Side-chain replacements in a helical minibinder against a DUF3997 protein

The target was a DUF3997 domain-containing protein from Flavobacteriaceae, possibly represented here by a single domain. Its site comprised several β-strands and the loops around them.

Target sequence: MALLTILTLNSCFVFDNDSDKIIGNYEVSWIDTPKTRAVCERFSSTGCSVLVSEYVYAVGHNSEFIIVKQHPTSGFENNYEIDTTKTNYFILDIREESKVIGPMTRLDFDKKVLELNISNIAFDQIYPKNL

Starting binder, 64 residues: QPSPETQEEIAELFAEFAEIKATNFELMAEALAAGDEEEYRKLRFEFLLSAKWFKKELRRLRAQ

Predicted complex (target, then binder):
């Protein structure tokens, strides 16, 4: 068992969290601090499977797809950083078991949006870009 | 104070969470060994949410 697991996850902390529904079982959620905001798919009352990890700051959807903007992160606990100067783009195909497309540059995202004919989806659920 | 039915629900909750914890910790250890920072962060997020759920549910059952 990893030492990190003993030190960080055996604590009995009360953590704040919040979530917003996107569509169906898909949520934008964070735990402990809003910096952990991610897109996840809820599979039960006990859990939500992360599809796009922190830090998500914008999403949009229609009945078949979810589009996502994310600032990339790097490092582990004591060297953890969020790069707010860059954006990764994702498309979730929710027709087929939450198929994740990305990370993409804006250019590749724009191409994929045209290929999928989803140019009409807007990023209308917006969160702070600068933490 | 808890009824036999509530005692059974609490035991089932502990068993369920023990399996979640064991599975998640194994996967986190594998992610760390592989240097997979992204996977480790996803697993940690998922575990913390399940731990919060477990504590909330346990409190609810103990208040019955």
């Amino acid at each position: 068992m990893a030492l990190l697991t003993i030190l960080t996850l055996n604590s009995c902390f009360v953590f704040d969290n919040d979530s917003d529904k996107i569509i169906g079982n898909y949520e934008v959620s964070w735990i402990d601090t809003p910096k952990t905001r991610a897109v996840c798919e809820r599979f039960s009352s006990t859990g939500c499977s992360v599809l796009v990890s922190e830090y998500v700051y914008a999403v949009g959807h229609n009945s078949e797809f979810i589009i996502v903007k994310q600032h990339p992160t790097s490092g582990f606990e004591n060297n953890y950083e969020i790069d707010t100067t860059k954006t990764n783009y994702f498309i979730l195909d929710i027709r087929e078991e939450s198929k994740v497309i990305g990370p993409m540059t804006r250019l590749d995202f724009d191409k994929k949006v045209l290929e999928l004919n989803i140019s009409n989806i807007a990023f209308d659920q917006i969160y702070p870009k600068n933490l | 104070q808890p009824s036999p039915e509530t005692q059974e629900e609490i035991a089932e909750l502990f068993a369920e969470f023990a399996e979640i914890k064991a599975t998640n910790f194994e996967l986190m250890a594998e992610a760390l060994a592989a240097g997979d920072e992204e996977e480790y962060r996803k697993l940690r997020f998922e575990f913390l949410l399940s731990a919060k759920w477990f504590k909330k549910e346990l409190r609810r059952l103990r208040a019955q």

All structures and binding outcomes described here came from computation, not measurement. The starting binder was modelled meeting the target mainly through its second helix. Each variant was made from, and compared with, the best design up to that point, termed the working design. Replacements always refer to the binder.

L48G/W53E rendered the binder less potent in predicted binding. In the second helix, L48 had lain against target F15 and I31, and W53 against target S45 and T46. The variant could not be placed reliably on the target. Lost nonpolar surface and a helix loosened by glycine were plausible causes, although the replacements were not separated.

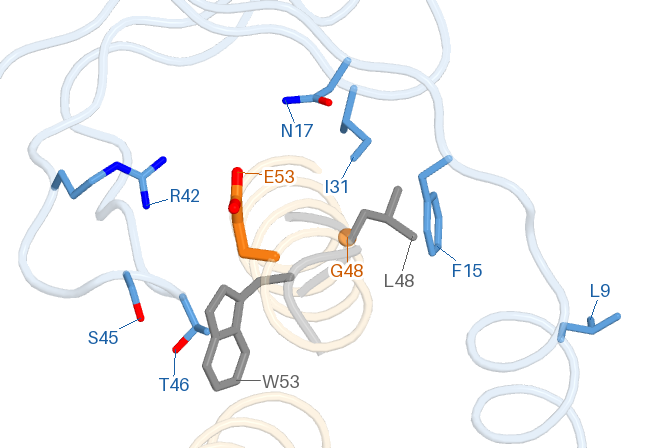
W53E and L48G near target F15, I31, S45 and T46, with old side chains in gray, new ones in orange and target residues in blue. These views use one predicted model apiece and draw its polar contacts as dashes; a bond that most other predictions lack is treated as absent in the text.

The binder was next changed by Y40F/R44E/W53P, and a large impairment of predicted binding followed. Y40 had rested on target F76, and R44 had formed a salt bridge with target E77. No dependable complex emerged. Charge reversal beside E77 and a proline within the helix could each have contributed.

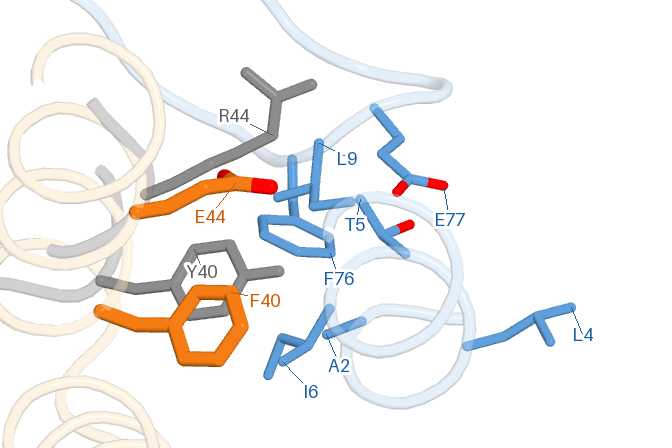
Y40F and R44E near target F76 and E77.

Relative to the working design, E46I was predicted to bind far worse. E46, in the second helix, had lain along target S49 and V50 and hydrogen-bonded to the V50 backbone. Isoleucine cannot make that bond, and its β-branched side chain suits helices poorly. The binding mode became uncertain.

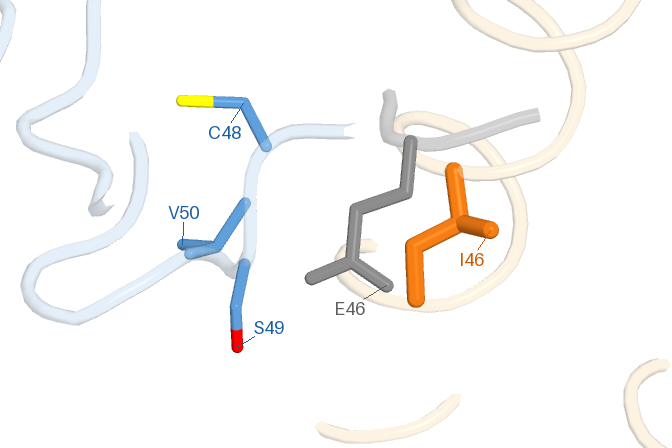
E46I beside target C48, S49 and V50.

E46L left the binder neither more nor less potent in the prediction. Leucine exchanged the glutamate's contacts for one with target F43, while binder K42 lost touch with target S53. The hydrogen bond was thus apparently dispensable, and side-chain shape may have distinguished leucine from isoleucine.

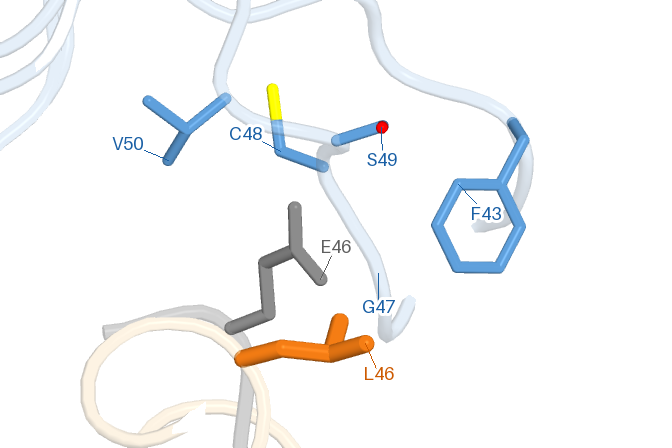
E46L with target F43, S49 and V50.

With E16K/E37K/E46A, predicted binding was severely impaired, and the binder had no well-defined position. E16, in the first helix, had only grazed target T46, whereas E37, in the second, had contacted target G75 and F76. Two charge reversals accompanied the truncation at position 46, so no single cause could be assigned.

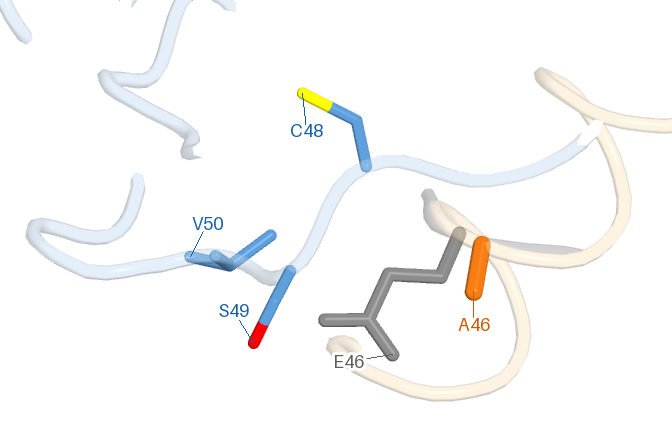
E46A beside target C48, S49 and V50.

Y40N was expected to bind worse than the working design and gave no reliable complex. The small, polar asparagine was presumably a poor substitute for the ring that had lain against target F76.

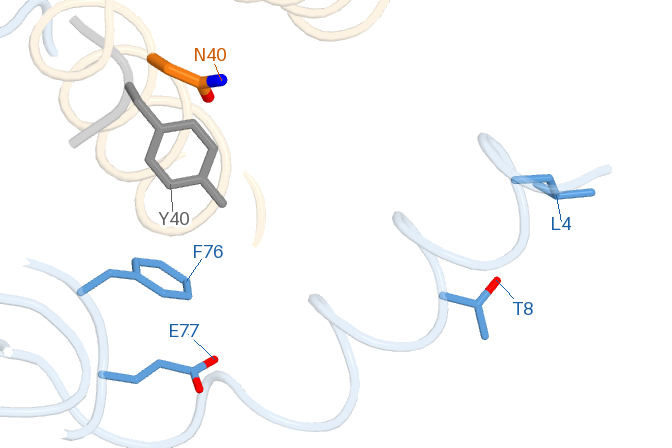
Y40N near target F76 and E77.

E37D/R44P made the binder far less potent in predicted binding, leaving its placement unresolved. E37 had hydrogen-bonded to the backbone of target G75, which a shorter aspartate might not reach. Proline removed the arginine paired with target E77 and probably disturbed the helix as well.

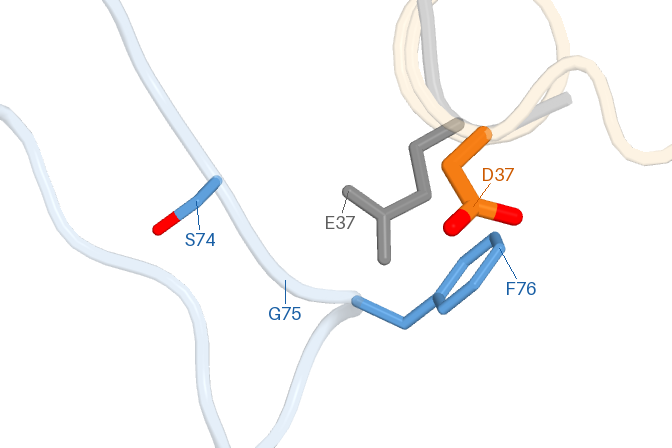
E37D near target S74, G75 and F76, with the variant laid onto the earlier design's pose.

The binder was then changed by E16D, and predicted binding was enhanced. Aspartate, like glutamate, made only marginal contact with target T46, but the binder shifted. Binder S50 gained a hydrogen bond to the T46 backbone, and W53 met target R42. Binder E38 and K42 left target S53, and L49 left target I31. The benefit may have come from this repositioning. E16D was carried forward.

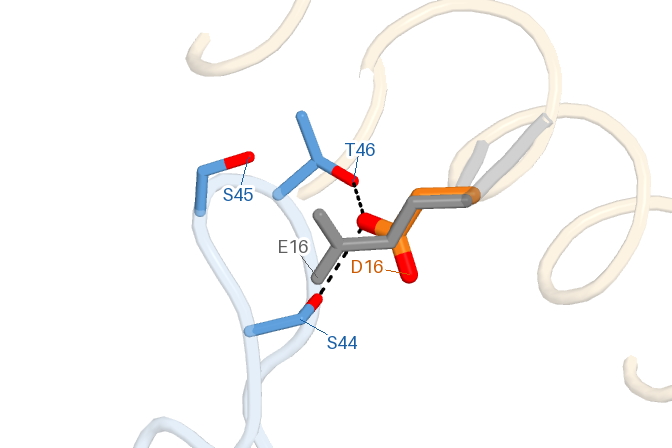
E16D beside target S44, S45 and T46, with the old binder laid onto the new pose.

Against this new working design, E46Q was predicted to bind worse, with no settled binding mode. Glutamine resembles glutamate in size and could in principle have kept the bond to the target V50 backbone. Because uncharged leucine had been tolerated earlier, neither charge nor the contacts explained the result.

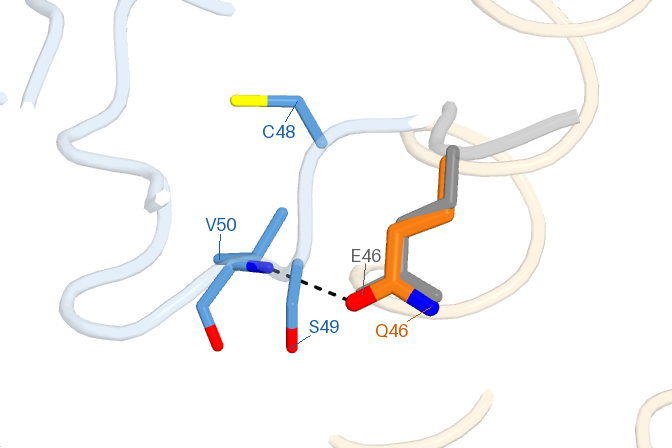
E46Q beside target C48, S49 and V50.

S50H lowered the binder's predicted potency. Histidine kept this second-helix position's hydrogen bond to the target T46 backbone and also pressed against that residue, but the binder moved. Although binder E38 and Y40 gained hydrogen bonds, R41 lost a salt bridge with target E54 and W53 left target R42. The ring may have been too bulky so close to the loop.

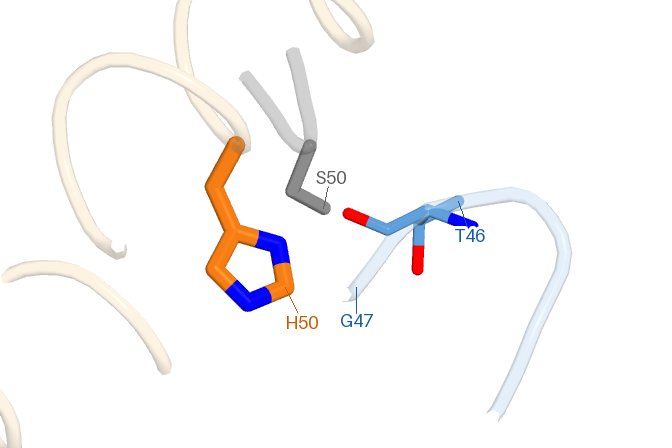
S50H beside target T46 and G47.

E37R/F54H had no net effect on predicted binding. Arginine preserved contact with target F76 and removed a like-charge approach to target E77, while position 54 still only brushed target T46. Binder K52 gained contacts with target F15 and I31, perhaps offset by R41 leaving target Y80 and L48 leaving I31. Neither replacement was kept.

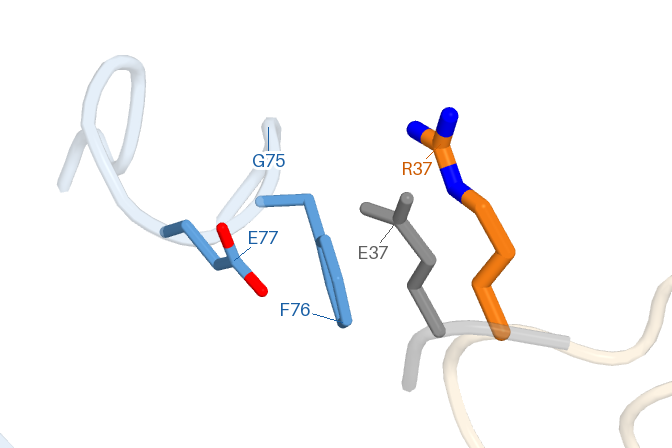
E37R near target G75, F76 and E77.

Compared with the working design, R41W was expected to bind far worse and could not be positioned with confidence. R41, in the second helix, had paired with target E54 and lain against target Y80. Tryptophan offered a broad surface but lacked the charge and flexible reach that this site seemed to favor.

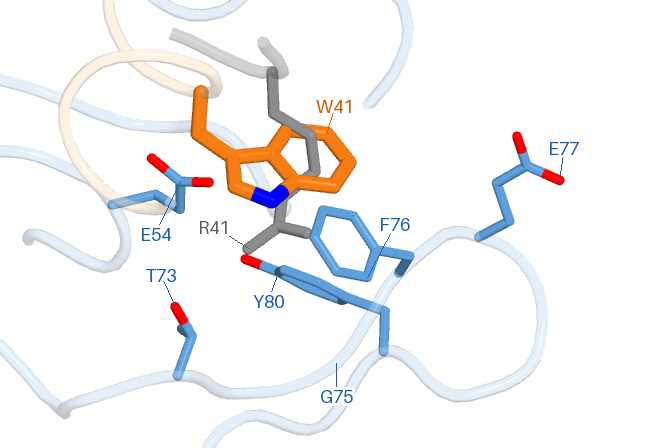
R41W among target E54, T73 and Y80.

E19S rendered the binder more potent in predicted binding. Neither residue at this first-helix position touched the target consistently, so the contacts did not explain the gain. E19S joined E16D in the working design.

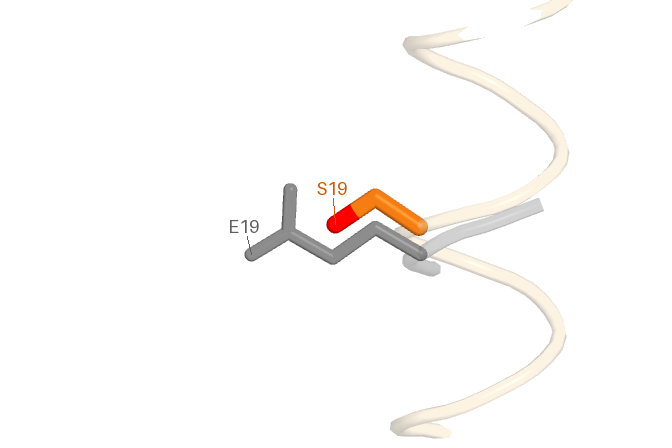
E19S, with no target residue close enough to be drawn.

The binder was changed by F47H/L48F/L49I, with a large predicted impairment. Position 47 had no steady target contact before or after. Position 48 kept target I31 but lost F15, and position 49 moved from target N17 to I31. As the binder shifted, R44 gained a salt bridge with target E77, but A51 left target F13 and K52 lost its bond to the F15 backbone. Withdrawal from this loop may have been the cost.

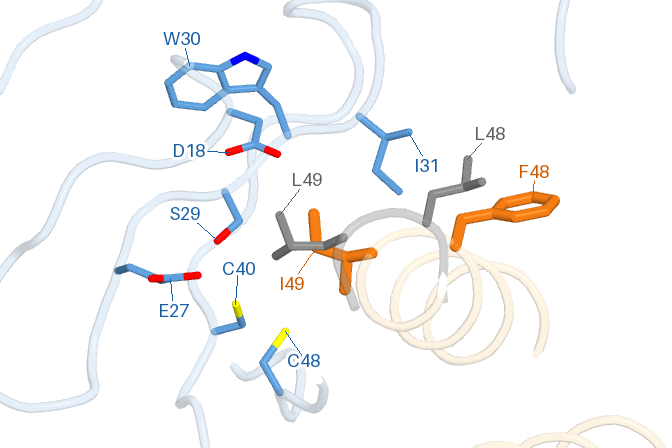
L49I and L48F near target E27, S29 and I31.

R41I was predicted to bind far worse than the working design, again without a credible placement. Short, nonpolar isoleucine could not pair with target E54, reinforcing the inference that hydrophobic contact could not substitute for arginine here.

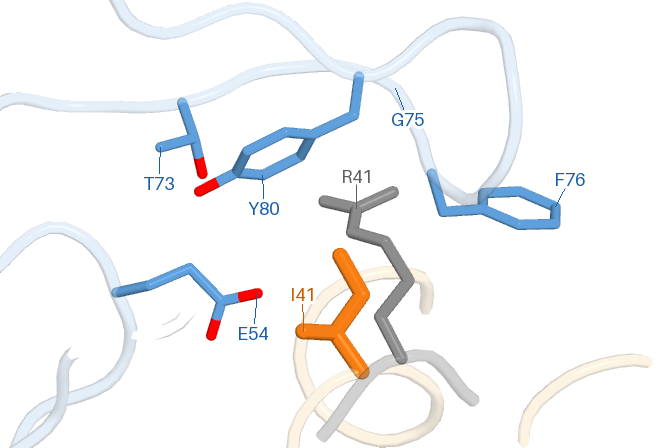
R41I among target E54, T73 and Y80.

L13E/R41D left the binder far less potent in the prediction, with no reliable complex. L13, in the first helix, had only skimmed target S45 and T46. Aspartate at position 41 would confront target E54 with a like charge, a likely liability, although L13E may also have contributed.

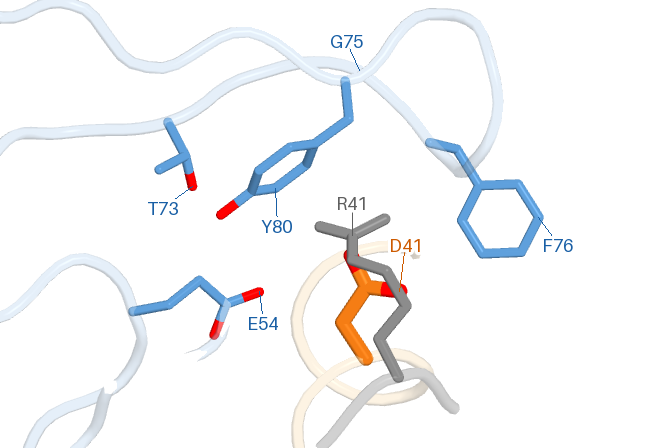
R41D among target E54, T73 and Y80.

L49Y brought no net change in predicted binding. Whereas leucine had touched target N17, tyrosine hydrogen-bonded to target E27 and lay against I31, T46, G47 and C48. Binder F25 and E37 also gained contacts. However, D16 lost hydrogen bonds it had in the working design to target S44 and T46, and I20 left target F43, which may have cancelled the gains. The variant was set aside.

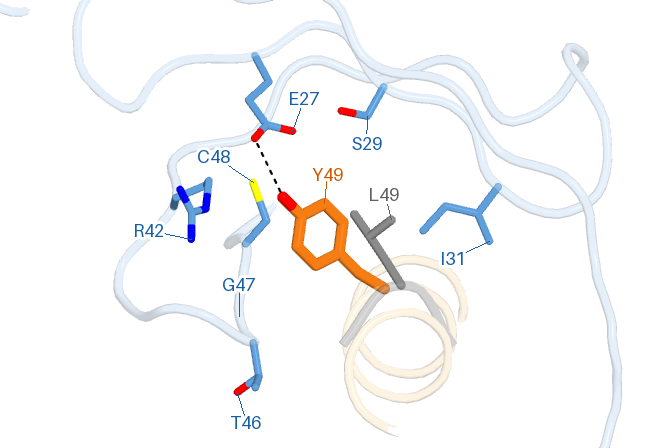
L49Y among target E27, I31, T46, G47 and C48.

Relative to the working design, F45W/L49R/K52Y was expected to bind better. Like phenylalanine, W45 covered target S29, I31, A38 and V50. It gave up target W30 but reached C40 and hydrogen-bonded to the T36 backbone, as an indole can and a phenyl ring cannot. R49 formed a salt bridge with target E27, bonded to the T46 backbone and touched I31 and C48. Y52 lay against target F15 and N17, without the lysine's backbone bond or I31 contact. Binder D16 gained a hydrogen bond to target S45. The replacements were carried forward together, their separate contributions unknown.

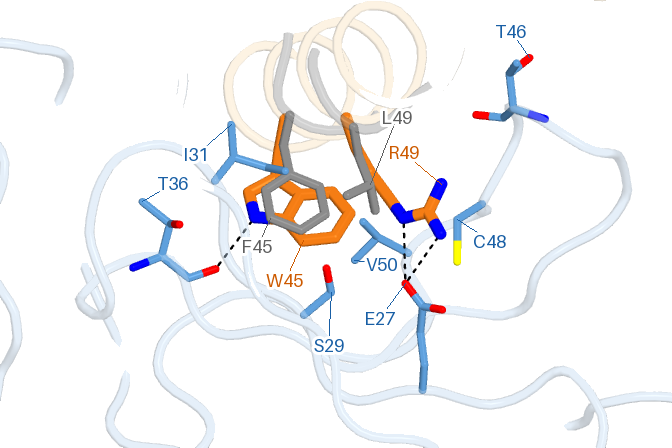
F45W and L49R among target E27, S29, I31, T36 and V50.

R49Y/W53M made the binder more potent in predicted binding. Y49 replaced the salt bridge to target E27 with a hydrogen bond and spread across target S29, I31, R42 and T46 through C48. M53 kept contact with target T46 but lost the tryptophan's hydrogen bond to N17, and binder L48 left target F15. Since tyrosine alone had been neutral earlier, the gain may have depended on its new neighbors or on methionine itself. Both replacements were kept.

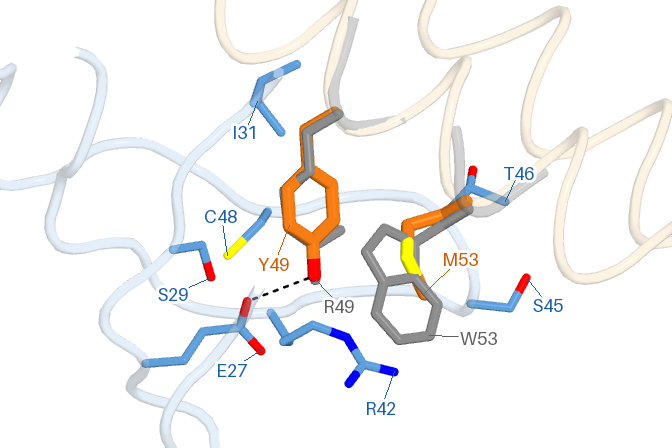
R49Y and W53M among target E27, I31, R42, T46 and C48.

The best design overall carried E16D/E19S/F45W/L49Y/K52Y/W53M. It had a confidently modelled interface and was predicted to bind far better than the starting binder.

Final sequence: QPSPETQEEIAELFADFASIKATNFELMAEALAAGDEEEYRKLRWEFLYSAYMFKKELRRLRAQ

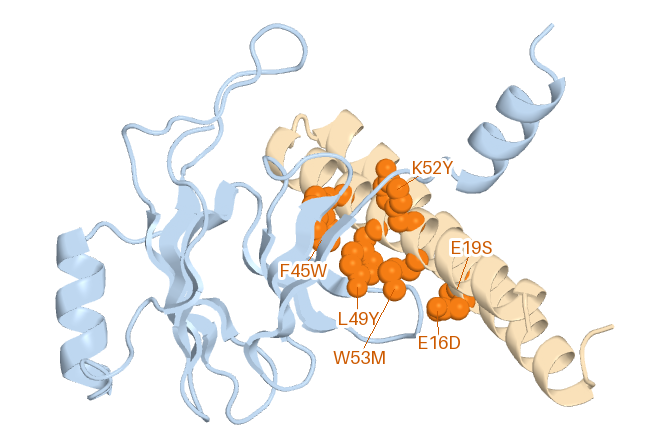
The final complex, with the target in pale blue, the binder in pale orange and side chains that differ from the start as orange spheres.

Taken together, the predictions favored large aromatic side chains able to donate hydrogen bonds over the target's strands: binder W45 across target I31, A38, C40 and V50, and Y49 reaching target E27. Binder L48 and Y52 flanked them against target I31 and F15. The target loop from F43 to T46 was suited by short polar side chains at binder positions 16 and 50, with nonpolar I20 and M53 alongside. Of these residues, W45, Y49, Y52 and M53 improved predictions only in combination. Arginine was preferred at binder position 41, near target E54 and finally hydrogen-bonded to target T73. Position 46 accepted glutamate or leucine, and tyrosine at 40 and serine at 19 were favored over the alternatives tried alone.

The predictions argued against replacing binder R41, placing isoleucine or glutamine at position 46, or enlarging S50 to histidine. Proline or glycine in the second helix also appeared best avoided, although both were tried only alongside other replacements.